Researcher: The target is a PRD domain-containing protein from Bacillales, and the binder is a nanobody. The site is mixed: greasy side chains lie close to acidic ones and histidines. What does that ask of a binder?

Modeller: Two things at once. It has to cover the nonpolar surface with nonpolar groups, and it has to give the charged and polar groups partners, because a buried charge without one is costly. One caution covers everything that follows: the poses and effects come from a structure prediction model, not from measurement, and real binding may differ.

Researcher: Here are the sequences, each numbered sequentially along its chain.
Target: MDLNQLKERMDILLASSVVSTKAADITMLAFMHLHSHLKKEAIDGAEMLFTHLPTALTRIEKGEQVEAPHPALLDEVRQSPEASIAMKEIGYVQQQWKDQLPQEEIDFLLIHYTNVLQVNKGGN
Starting nanobody: EVQLVESGGGLVQAGGSLRLSCAASGRDFIFYIMGWFRQAPGKERTFVARISNLGSSTYYADSVKGRFTISRDNAKNTVYLQMNSLKPEDTAIYYCAAKDRRRGGDYFEYWGQGTQVTVSS

Predicted complex (target, then binder):
């Protein structure tokens, strides 16, 4: 996924009212932040993360809640080498959101970010 | 939903090695624990090995411990079974299986078509 593909996806989600303008804008900023860390023009395996993120932010705006991820999956993700970088990326999203994200949403983002970071490991 | 396709089966002499592969199609591979099962002619399908979502934890049936190694590559949506020191008793159809960690229960829900492994003396 490159920036043009992300813009197209956000336009589709906005036009169908699946995501809010605020959620789409923060998602664009989150992509650019991750892109600058990875130093890659295209981020491999990122389509699910950047569909999940704006949907999650829109859910939060509506006051909707989700159940936590399976504990065994979350524990494994938290112990992975990529978890600290994934938390920094989530910290950036929370900064742009300007409020604390619900813990369950942070936990799902940690899984998605960790996966993307692992898939893109080794890019120069 | 995930679709699973096994490959790498065949005929091998006792003491030989084979590597099975299972390609997973679909999205969200990180959410699946993966496993291998086998079914000998006229027998029930039995557990062989399983691997956690990131590959940090593995578990083996006693009959294959030390001979078989399960691994996964989440960048390629693929799980592997390296089978060494093969015995005639290892002759079976080998099935790849997946369990979605987002759903309750402990049963593998998704199955491949199987690949035949035949070990001769």
């Amino acid at each position: 996924m490159d920036l043009n593909q992300l813009k197209e996806r956000m336009d589709i989600l906005l036009a169908s009212s699946v995501v809010s303008t605020k959620a789409a804008d923060i998602t664009m900023l989150a992509f650019m932040h991750l892109h600058s860390h990875l130093k890659k023009e295209a981020i491999d395996g990122a389509e699910m993360l950047f569909t999940h993120l704006p949907t999650a932010l829109t859910r939060i705006e509506k006051g909707e809640q989700v159940e936590a991820p399976h504990p065994a999956l979350l524990d494994e993700v938290r112990q992975s080498p990529e978890a600290s970088i994934a938390m920094k990326e989530i910290g950036y999203v929370q900064q742009q959101w300007k409020d604390q994200l619900p813990q369950e949403e942070i936990d799902f983002l940690l899984i998605h970010y960790t996966n993307v970071l692992q898939v893109n490991k080794g890019g120069n | 939903e995930v679709q699973l396709v096994e490959s790498g089966g065949g005929l091998v002499q006792a003491g030989g090695s084979l590597r099975l592969s299972c390609a997973a199609s679909g999205r969200d591979f990180i959410f699946y624990i993966m496993g291998w099962f086998r079914q000998a002619p006229g027998k029930e399908r039995t557990f062989v090995a399983r691997i956690s979502n990131l590959g940090s934890s593995t578990y083996y049936a006693d009959s294959v411990k030390g001979r078989f190694t399960i691994s996964r590559d989440n960048a390629k949506n693929t799980v592997y079974l390296q089978m060494n020191s093969l015995k005639p008793e290892d002759t079976a159809i080998y099935y790849c299986a997946a369990k979605d960690r987002r759903r309750g229960g402990d049963y593998f829900e998704y199955w491949g078509q199987g690949t035949q492994v035949t070990v001769s003396s």
In the starting pose, CDR1 covers the target's M48, L73, F108, I111, H112 and N115, CDR2 hydrogen-bonds to its E76, and R101 in CDR3 packs against its H70. The first step is S to N at position 52. S52, in CDR2, hydrogen-bonds to the target's E76. Up, down, or flat?

Modeller: Down, and by a wide margin, is the prediction. The model no longer settles on a placement for N52, so there are no new contacts to read. Asparagine is also polar but larger, and the extra size may not fit here. The starting design stays the baseline.

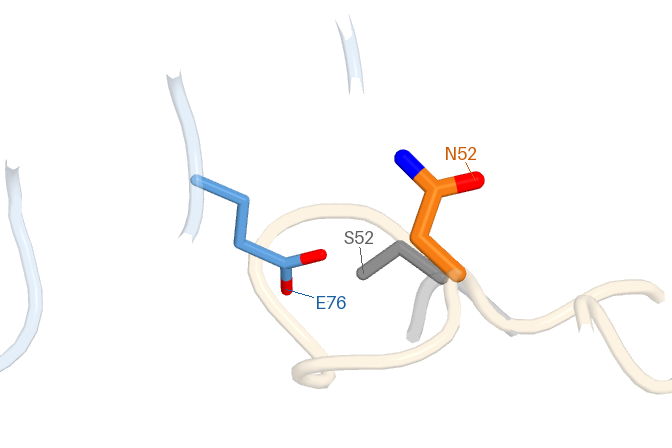
S to N at position 52 in close-up, with the old side chain in gray, the new one in orange and the target's E76 in blue. The close-ups each come from a single predicted structure, whose polar contacts are dashed; the description keeps to bonds found in a majority of the models.

Researcher: Next, three mutations together: R to L at position 27, D to E at position 28 and G to I at position 55. R27 and D28, in CDR1, both pack on the target's M48. G55, in CDR2, hydrogen-bonds to E76 through its backbone. What is the expected outcome?

Modeller: Probably much diminished binding. The predicted pose is lost, and with three changes at once none can be singled out. Isoleucine does put a bulky side chain where glycine has none, which may crowd the loop beside E76. The baseline is unchanged.

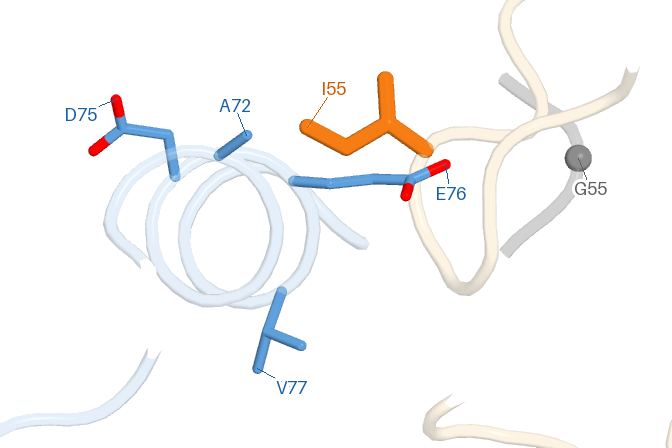
G to I at position 55, near the target's A72, D75, E76 and V77.

Researcher: N to G at position 53, in CDR2, comes alone. N53 packs on the target's L73, and its backbone hydrogen-bonds to E76. Does binding go down?

Modeller: Yes, it is predicted to go down, and far. No reliable pose remains. Glycine has no side chain to rest on L73, and that loss may matter in this design. N53 stays in the baseline.

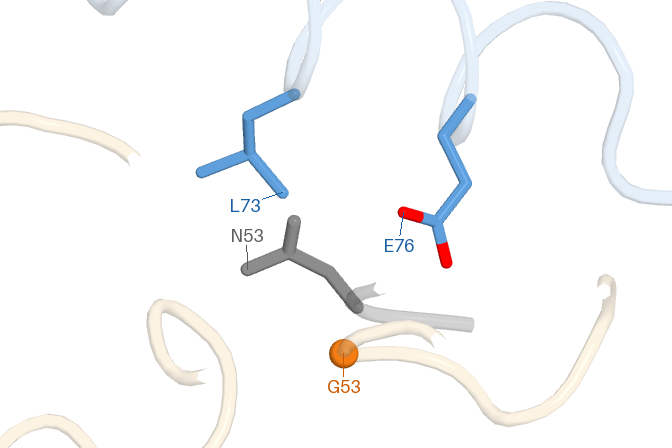
N to G at position 53, beside the target's L73 and E76.

Researcher: Another trio: S to R at position 57, G to R at position 104 and G to S at position 105. S57, at the end of CDR2, only grazes the target's E76. G104 and G105, in CDR3, have no steady contact. Up, down, or flat?

Modeller: Up, by the prediction, and all three mutations enter the baseline. R57 now lightly touches the target's A72, E76 and Q79, and R104 brushes A68, P69 and P71. S105 still touches nothing steadily, while R101 gains a backbone-to-backbone hydrogen bond with H70. A positive arginine near acidic E76 is a plausible help, but the trio doesn't show which change matters.

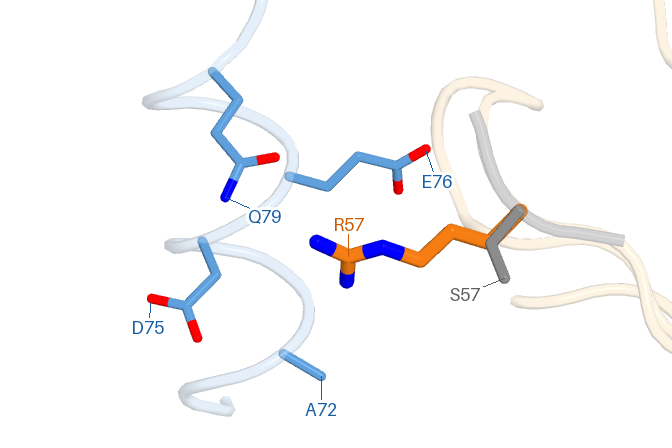
S to R at position 57, near the target's A72, D75, E76 and Q79.

Researcher: From that baseline: I to V at position 30, R to Y at position 101 and Y to T at position 107. I30, in CDR1, packs on the target's I111 and N115. R101 packs on H70 and L73 and hydrogen-bonds to H70 through both side chain and backbone. Y107, in CDR3, touches nothing steadily. What is the expected outcome?

Modeller: Probably improved binding, so all three are carried forward. V30 keeps the contacts with I111 and N115. Y101 keeps the backbone pairing with H70 and the packing on H70 and L73, but gives up the side-chain hydrogen bond. T107 makes no steady contact. An aromatic ring may suit H70 and L73 better than a charged chain, though the credit can't be divided.

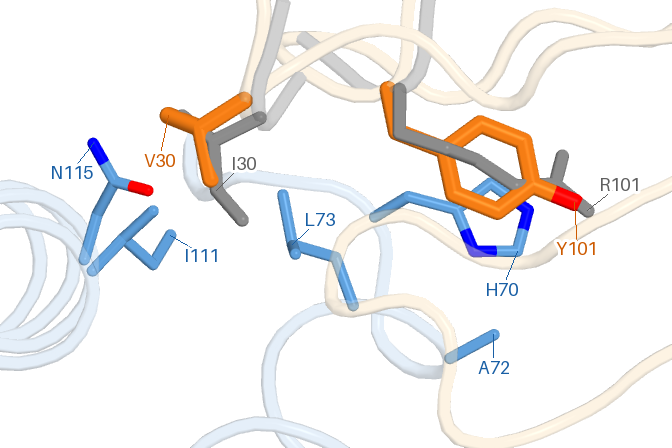
R to Y at position 101 and I to V at position 30, with the target's H70, L73, A72, I111 and N115.

Researcher: Now F to L at position 31, L to H at position 54 and R to V at position 104. F31, in CDR1, packs on the target's L73, F108, I111 and H112. L54, in CDR2, packs on E76 and V77, with a backbone hydrogen bond to E76. R104 packs on H70 and P71. Does binding go down?

Modeller: Yes, it is expected to drop sharply, and the pose is lost. Leucine is greasy but lacks the aromatic ring, and histidine is more polar than the leucine it replaces; either could hurt, and the combination doesn't say which. The baseline stays.

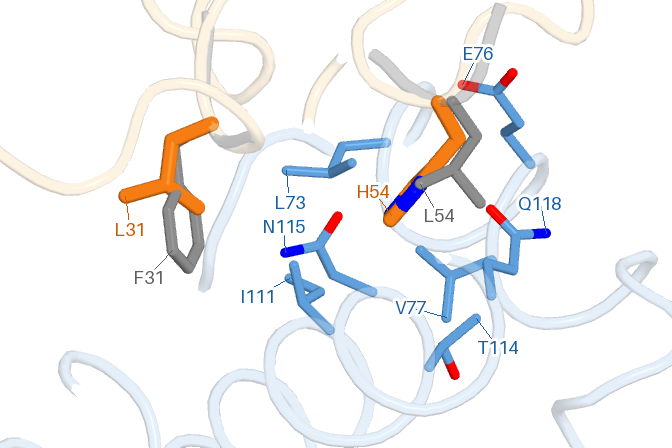
L to H at position 54 and F to L at position 31, near the target's L73, E76, V77, I111, T114, N115 and Q118.

Researcher: Y to E at position 101, alone. Y101 packs on the target's H70 and L73 and pairs with H70 backbone to backbone. Up, down, or flat?

Modeller: Down, in the prediction, though the pose survives. E101 packs on H70 and hydrogen-bonds to it, but the backbone pairing and the contact with L73 are gone. R104 gains hydrogen bonds to the backbones of A68 and P69, which evidently don't make up for it. A charged glutamate is probably a poor neighbor for greasy L73. Y101 stays.

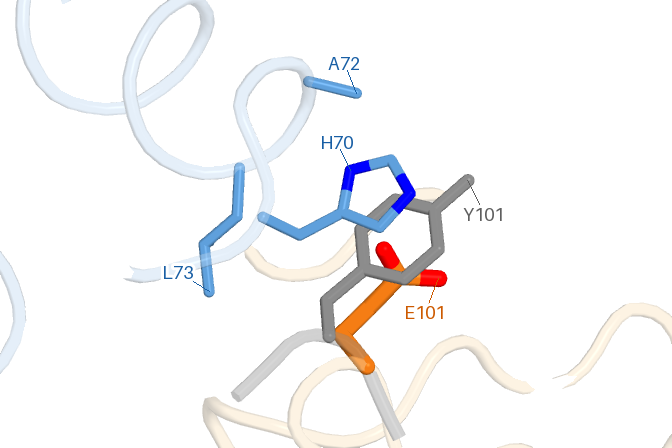
Y to E at position 101, beside the target's H70, L73 and A72.

Researcher: N to G at position 53 again, now in the updated baseline. N53 still packs on the target's L73, with its backbone hydrogen-bonded to E76. What is the expected outcome?

Modeller: Probably improved binding this time, so G53 joins the baseline. The contact with L73 goes, but the backbone hydrogen bond to E76 holds. L54 now also packs on N115, and D106, in CDR3, hydrogen-bonds to H70. The surrounding sequence has changed since the first attempt, which may be why the loss of the side chain is now tolerated; the contacts don't prove it.

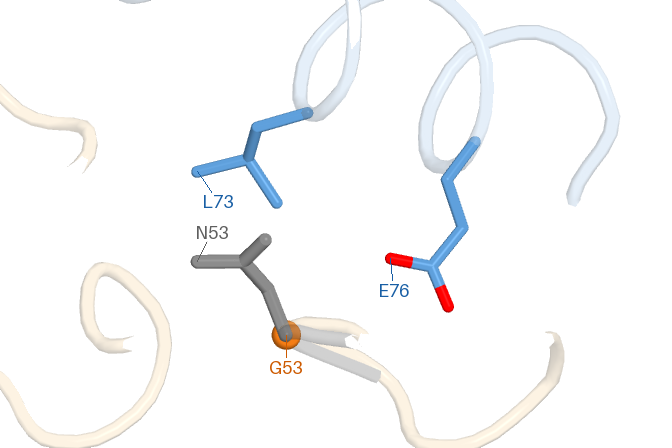
N to G at position 53 in the updated design, with the target's L73 and E76.

Researcher: R to L at position 27, L to V at position 54 and G to Q at position 55. R27 packs on the target's M48. L54 packs on E76, V77, N115 and Q118, and both L54 and G55 give backbone hydrogen bonds to E76. Does binding go down?

Modeller: Yes, a large drop is predicted, with no dependable pose. Valine is shorter than leucine and may not reach as much of that surface, while glutamine adds bulk at the glycine. The three effects can't be separated. The baseline holds.

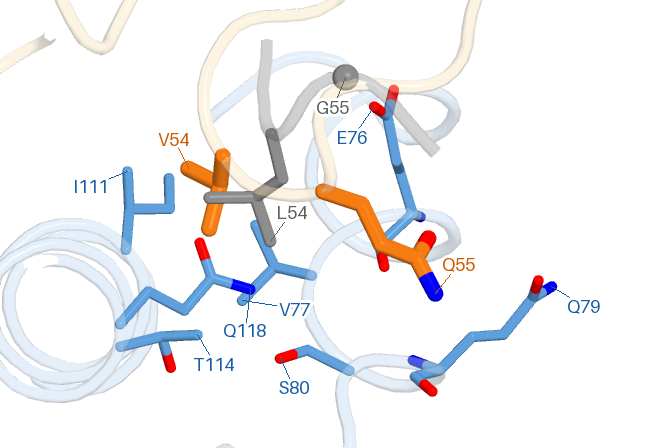
L to V at position 54 and G to Q at position 55, near the target's E76, V77, Q79, S80, I111, T114 and Q118.

Researcher: Three neighbors in CDR2: G to L at position 53, G to R at position 55 and S to G at position 56. All three hydrogen-bond to the target's E76 through their backbones, and S56 also packs on E76 and bonds to it through its side chain. Up, down, or flat?

Modeller: Down, far down, by the model's estimate, and the placement is lost. S56 loses its hydroxyl while two glycines gain large side chains, so the grip on E76 is probably disturbed, by which change is unclear. None is kept.

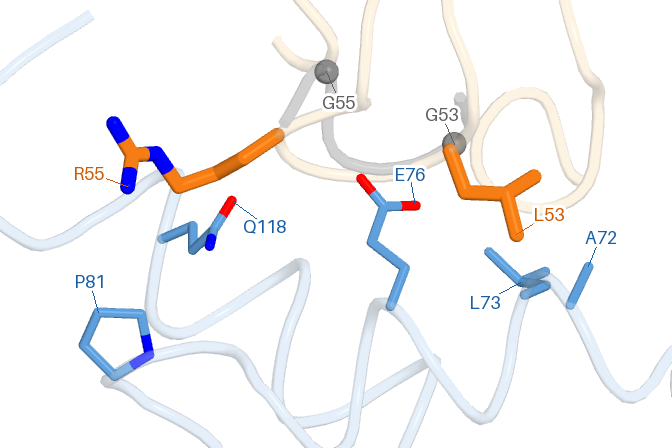
G to R at position 55 and G to L at position 53, near the target's L73, A72, E76, P81 and Q118.

Researcher: R to K at position 57, R to T at position 104 and D to P at position 106. R57 packs on the target's D75 and E76, forms a salt bridge with D75 and hydrogen-bonds to Q79. R104 packs on P71, and D106 hydrogen-bonds to H70. What is the expected outcome?

Modeller: Probably much diminished binding. K57 only skims E76, and T104 and P106 have no steady contact. Y101 also loses its backbone pairing with H70, and R102 its packing on F108. Lysine keeps the positive charge, so charge alone may not be enough at position 57, though the other two changes cloud that. The baseline keeps R57, R104 and D106.

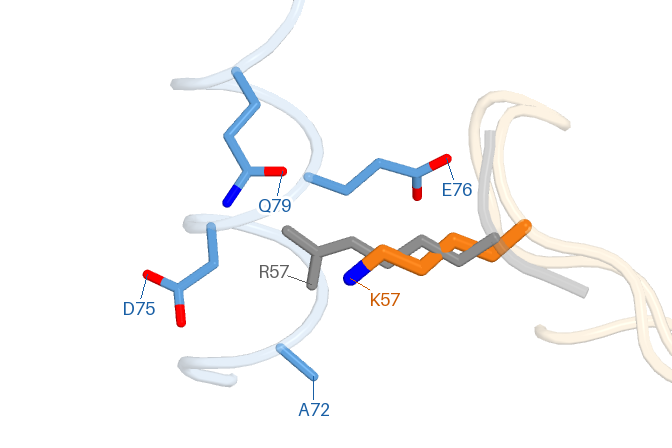
R to K at position 57, near the target's D75, E76, A72 and Q79.

Researcher: L to Y at position 54, G to L at position 55 and R to H at position 57. L54 packs on the target's E76, V77, N115 and Q118; L54 and G55 bond to E76 through their backbones; R57 holds D75, E76 and Q79. Does binding go down?

Modeller: Yes, steeply, according to the prediction, and no trustworthy pose is left. Histidine is shorter than arginine and often uncharged, so it is a weaker match for D75. The larger side chains at 54 and 55 could be as much to blame. The baseline is untouched.

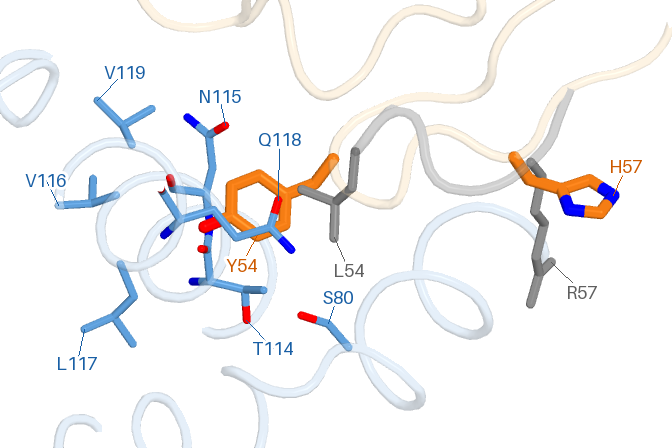
L to Y at position 54 and R to H at position 57, near the target's S80, T114, N115, V116, L117, Q118 and V119.

Researcher: Three leucines: R to L at position 27, D to L at position 28 and R to L at position 102. R27 packs on the target's M48, D28 only grazes M48 and H112, and R102, in CDR3, packs on F108. Up, down, or flat?

Modeller: Down, the model predicts, but the pose holds. L28 now packs on M48, while L27 has no steady contact and L102 merely brushes H70. Y101 gains packing on A72 but loses its backbone pairing with H70; R104 loses P71, and D106 loses its bond to H70. Leucine is shorter than arginine, which may explain the lost reach to F108. The baseline stays.

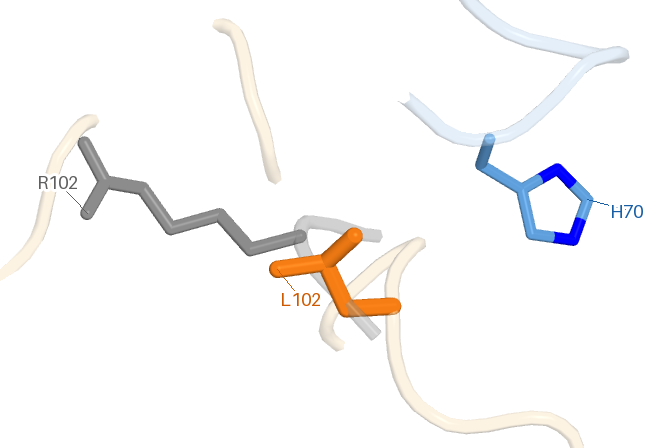
R to L at position 102, near the target's H70.

Researcher: V to Y at position 30, L to S at position 54 and G to K at position 55. V30 packs on the target's I111 and N115, L54 on E76, V77, N115 and Q118, and L54 and G55 give backbone hydrogen bonds to E76. What is the expected outcome?

Modeller: Probably far weaker binding, with no clear pose. Serine is too small and polar to replace leucine's greasy contact, and that may contribute, but so may the bulk added at 30 and 55. Nothing is carried forward.

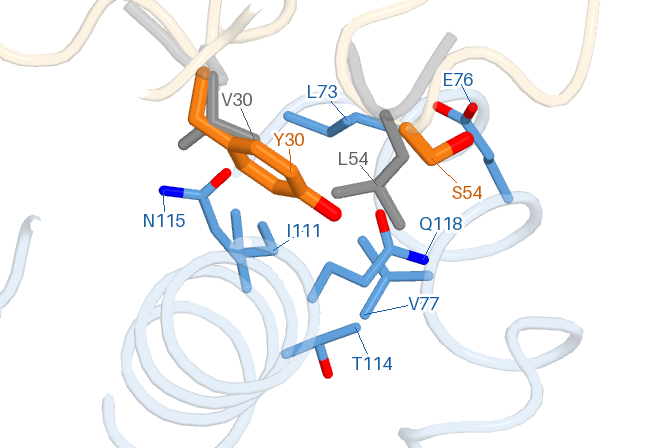
L to S at position 54 and V to Y at position 30, near the target's L73, E76, V77, I111, T114, N115 and Q118.

Researcher: G to N at position 55, alone. G55 hydrogen-bonds to the target's E76 through its backbone. Does binding go down?

Modeller: Yes, and the predicted fall is large, with the pose gone. Here the change is isolated: even a modest polar side chain is not tolerated in the model, probably because there is little room for one. G55 stays.

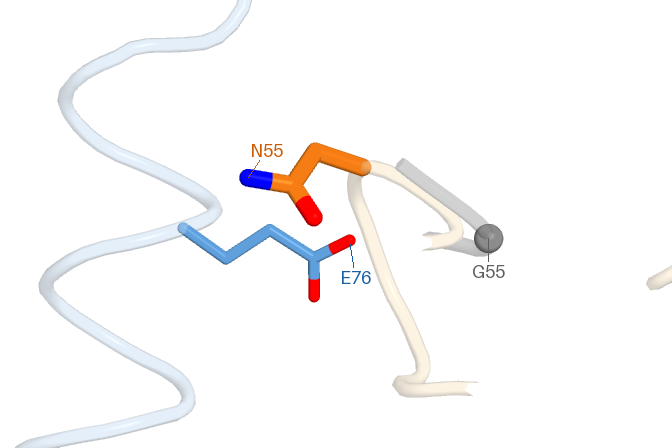
G to N at position 55, beside the target's E76.

Researcher: V to I at position 30, S to T at position 52 and L to F at position 54. V30 packs on the target's I111 and N115, S52 hydrogen-bonds to E76, and L54 packs on E76, V77, N115 and Q118, with its backbone bonded to E76. Up, down, or flat?

Modeller: Down, by a large predicted margin, even though a pose remains. F54 keeps its old contacts and adds L73, I111 and T114, and T52 keeps the hydrogen bond to E76. I30 retains only N115. R57 loses its packing on E76 and its bond to Q79, and the framework's N74 loses a hydrogen bond to N115. The larger ring may push neighbors aside, but these contacts don't fully explain so big a drop. The baseline stands.

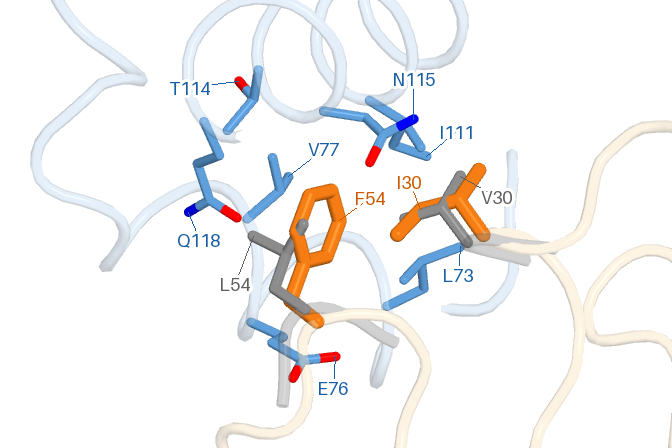
L to F at position 54 and V to I at position 30, near the target's L73, E76, V77, I111, T114, N115 and Q118.

Researcher: F to H at position 31, alone. F31 packs on the target's L73, F108, I111 and H112. What is the expected outcome?

Modeller: Probably greatly diminished binding. H31 still packs on L73, F108 and I111 and hydrogen-bonds to H112, but in CDR3 Y101 loses its backbone pairing with H70, R104 its packing on P71, and D106 its bond to H70. Histidine is more polar than phenylalanine, so it is likely a poorer match for this greasy patch. F31 stays.

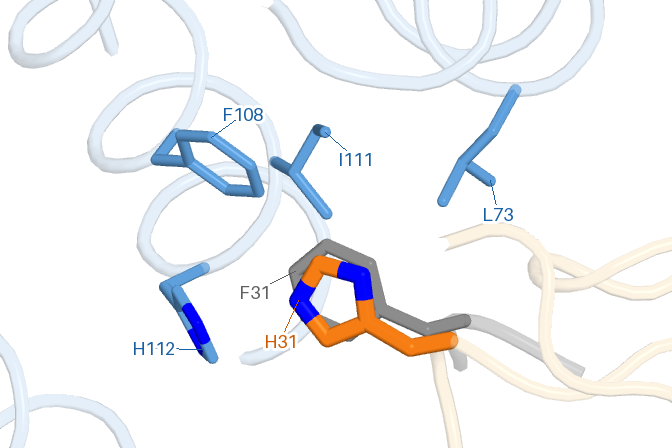
F to H at position 31, near the target's L73, F108, I111 and H112.

Researcher: So where does the baseline end up?

Modeller: With I30V, N53G, S57R, R101Y, G104R, G105S and Y107T. It is predicted to be far better than the starting design, with a confident pose.
Final nanobody: EVQLVESGGGLVQAGGSLRLSCAASGRDFVFYIMGWFRQAPGKERTFVARISGLGSRTYYADSVKGRFTISRDNAKNTVYLQMNSLKPEDTAIYYCAAKDYRRRSDTFEYWGQGTQVTVSS

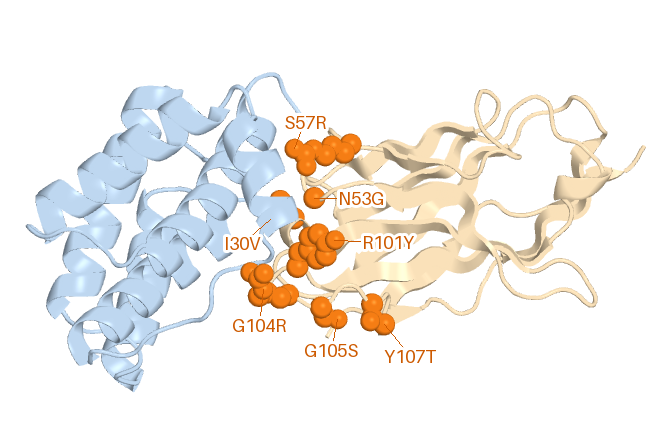
The whole final complex, with the target in pale blue, the binder in pale orange and the side chains that differ from the start as orange spheres.

Researcher: What does this target want from a binder?

Modeller: The predictions favor a large aromatic at 31, against the target's L73, F108, I111 and H112; histidine fails there alone, and leucine fails in company. Beside it, a small branched side chain at 30 suits I111 and N115.

Around E76, they favor a compact CDR2: serine at 52 and 56, and glycine at 55. Every replacement tried at 55 goes with a large predicted loss, and asparagine does so alone. Leucine at 54 looks best, though its replacements always came with other mutations. Position 53 depends on context: glycine hurts in the starting design and helps later.

Arginine at 57 can pair with D75 and reach Q79; lysine and histidine look worse, but were never tested alone. In CDR3, tyrosine at 101 suits H70 and L73, and glutamate there is worse by itself. Keeping R102, R104 and D106 is reasonable, with less certainty, since their replacements came in groups.

What to avoid is bulk at 55, polar or charged groups facing the greasy patch, and judging a mutation by its own contacts alone: several variants keep or gain contacts and are still predicted to bind worse.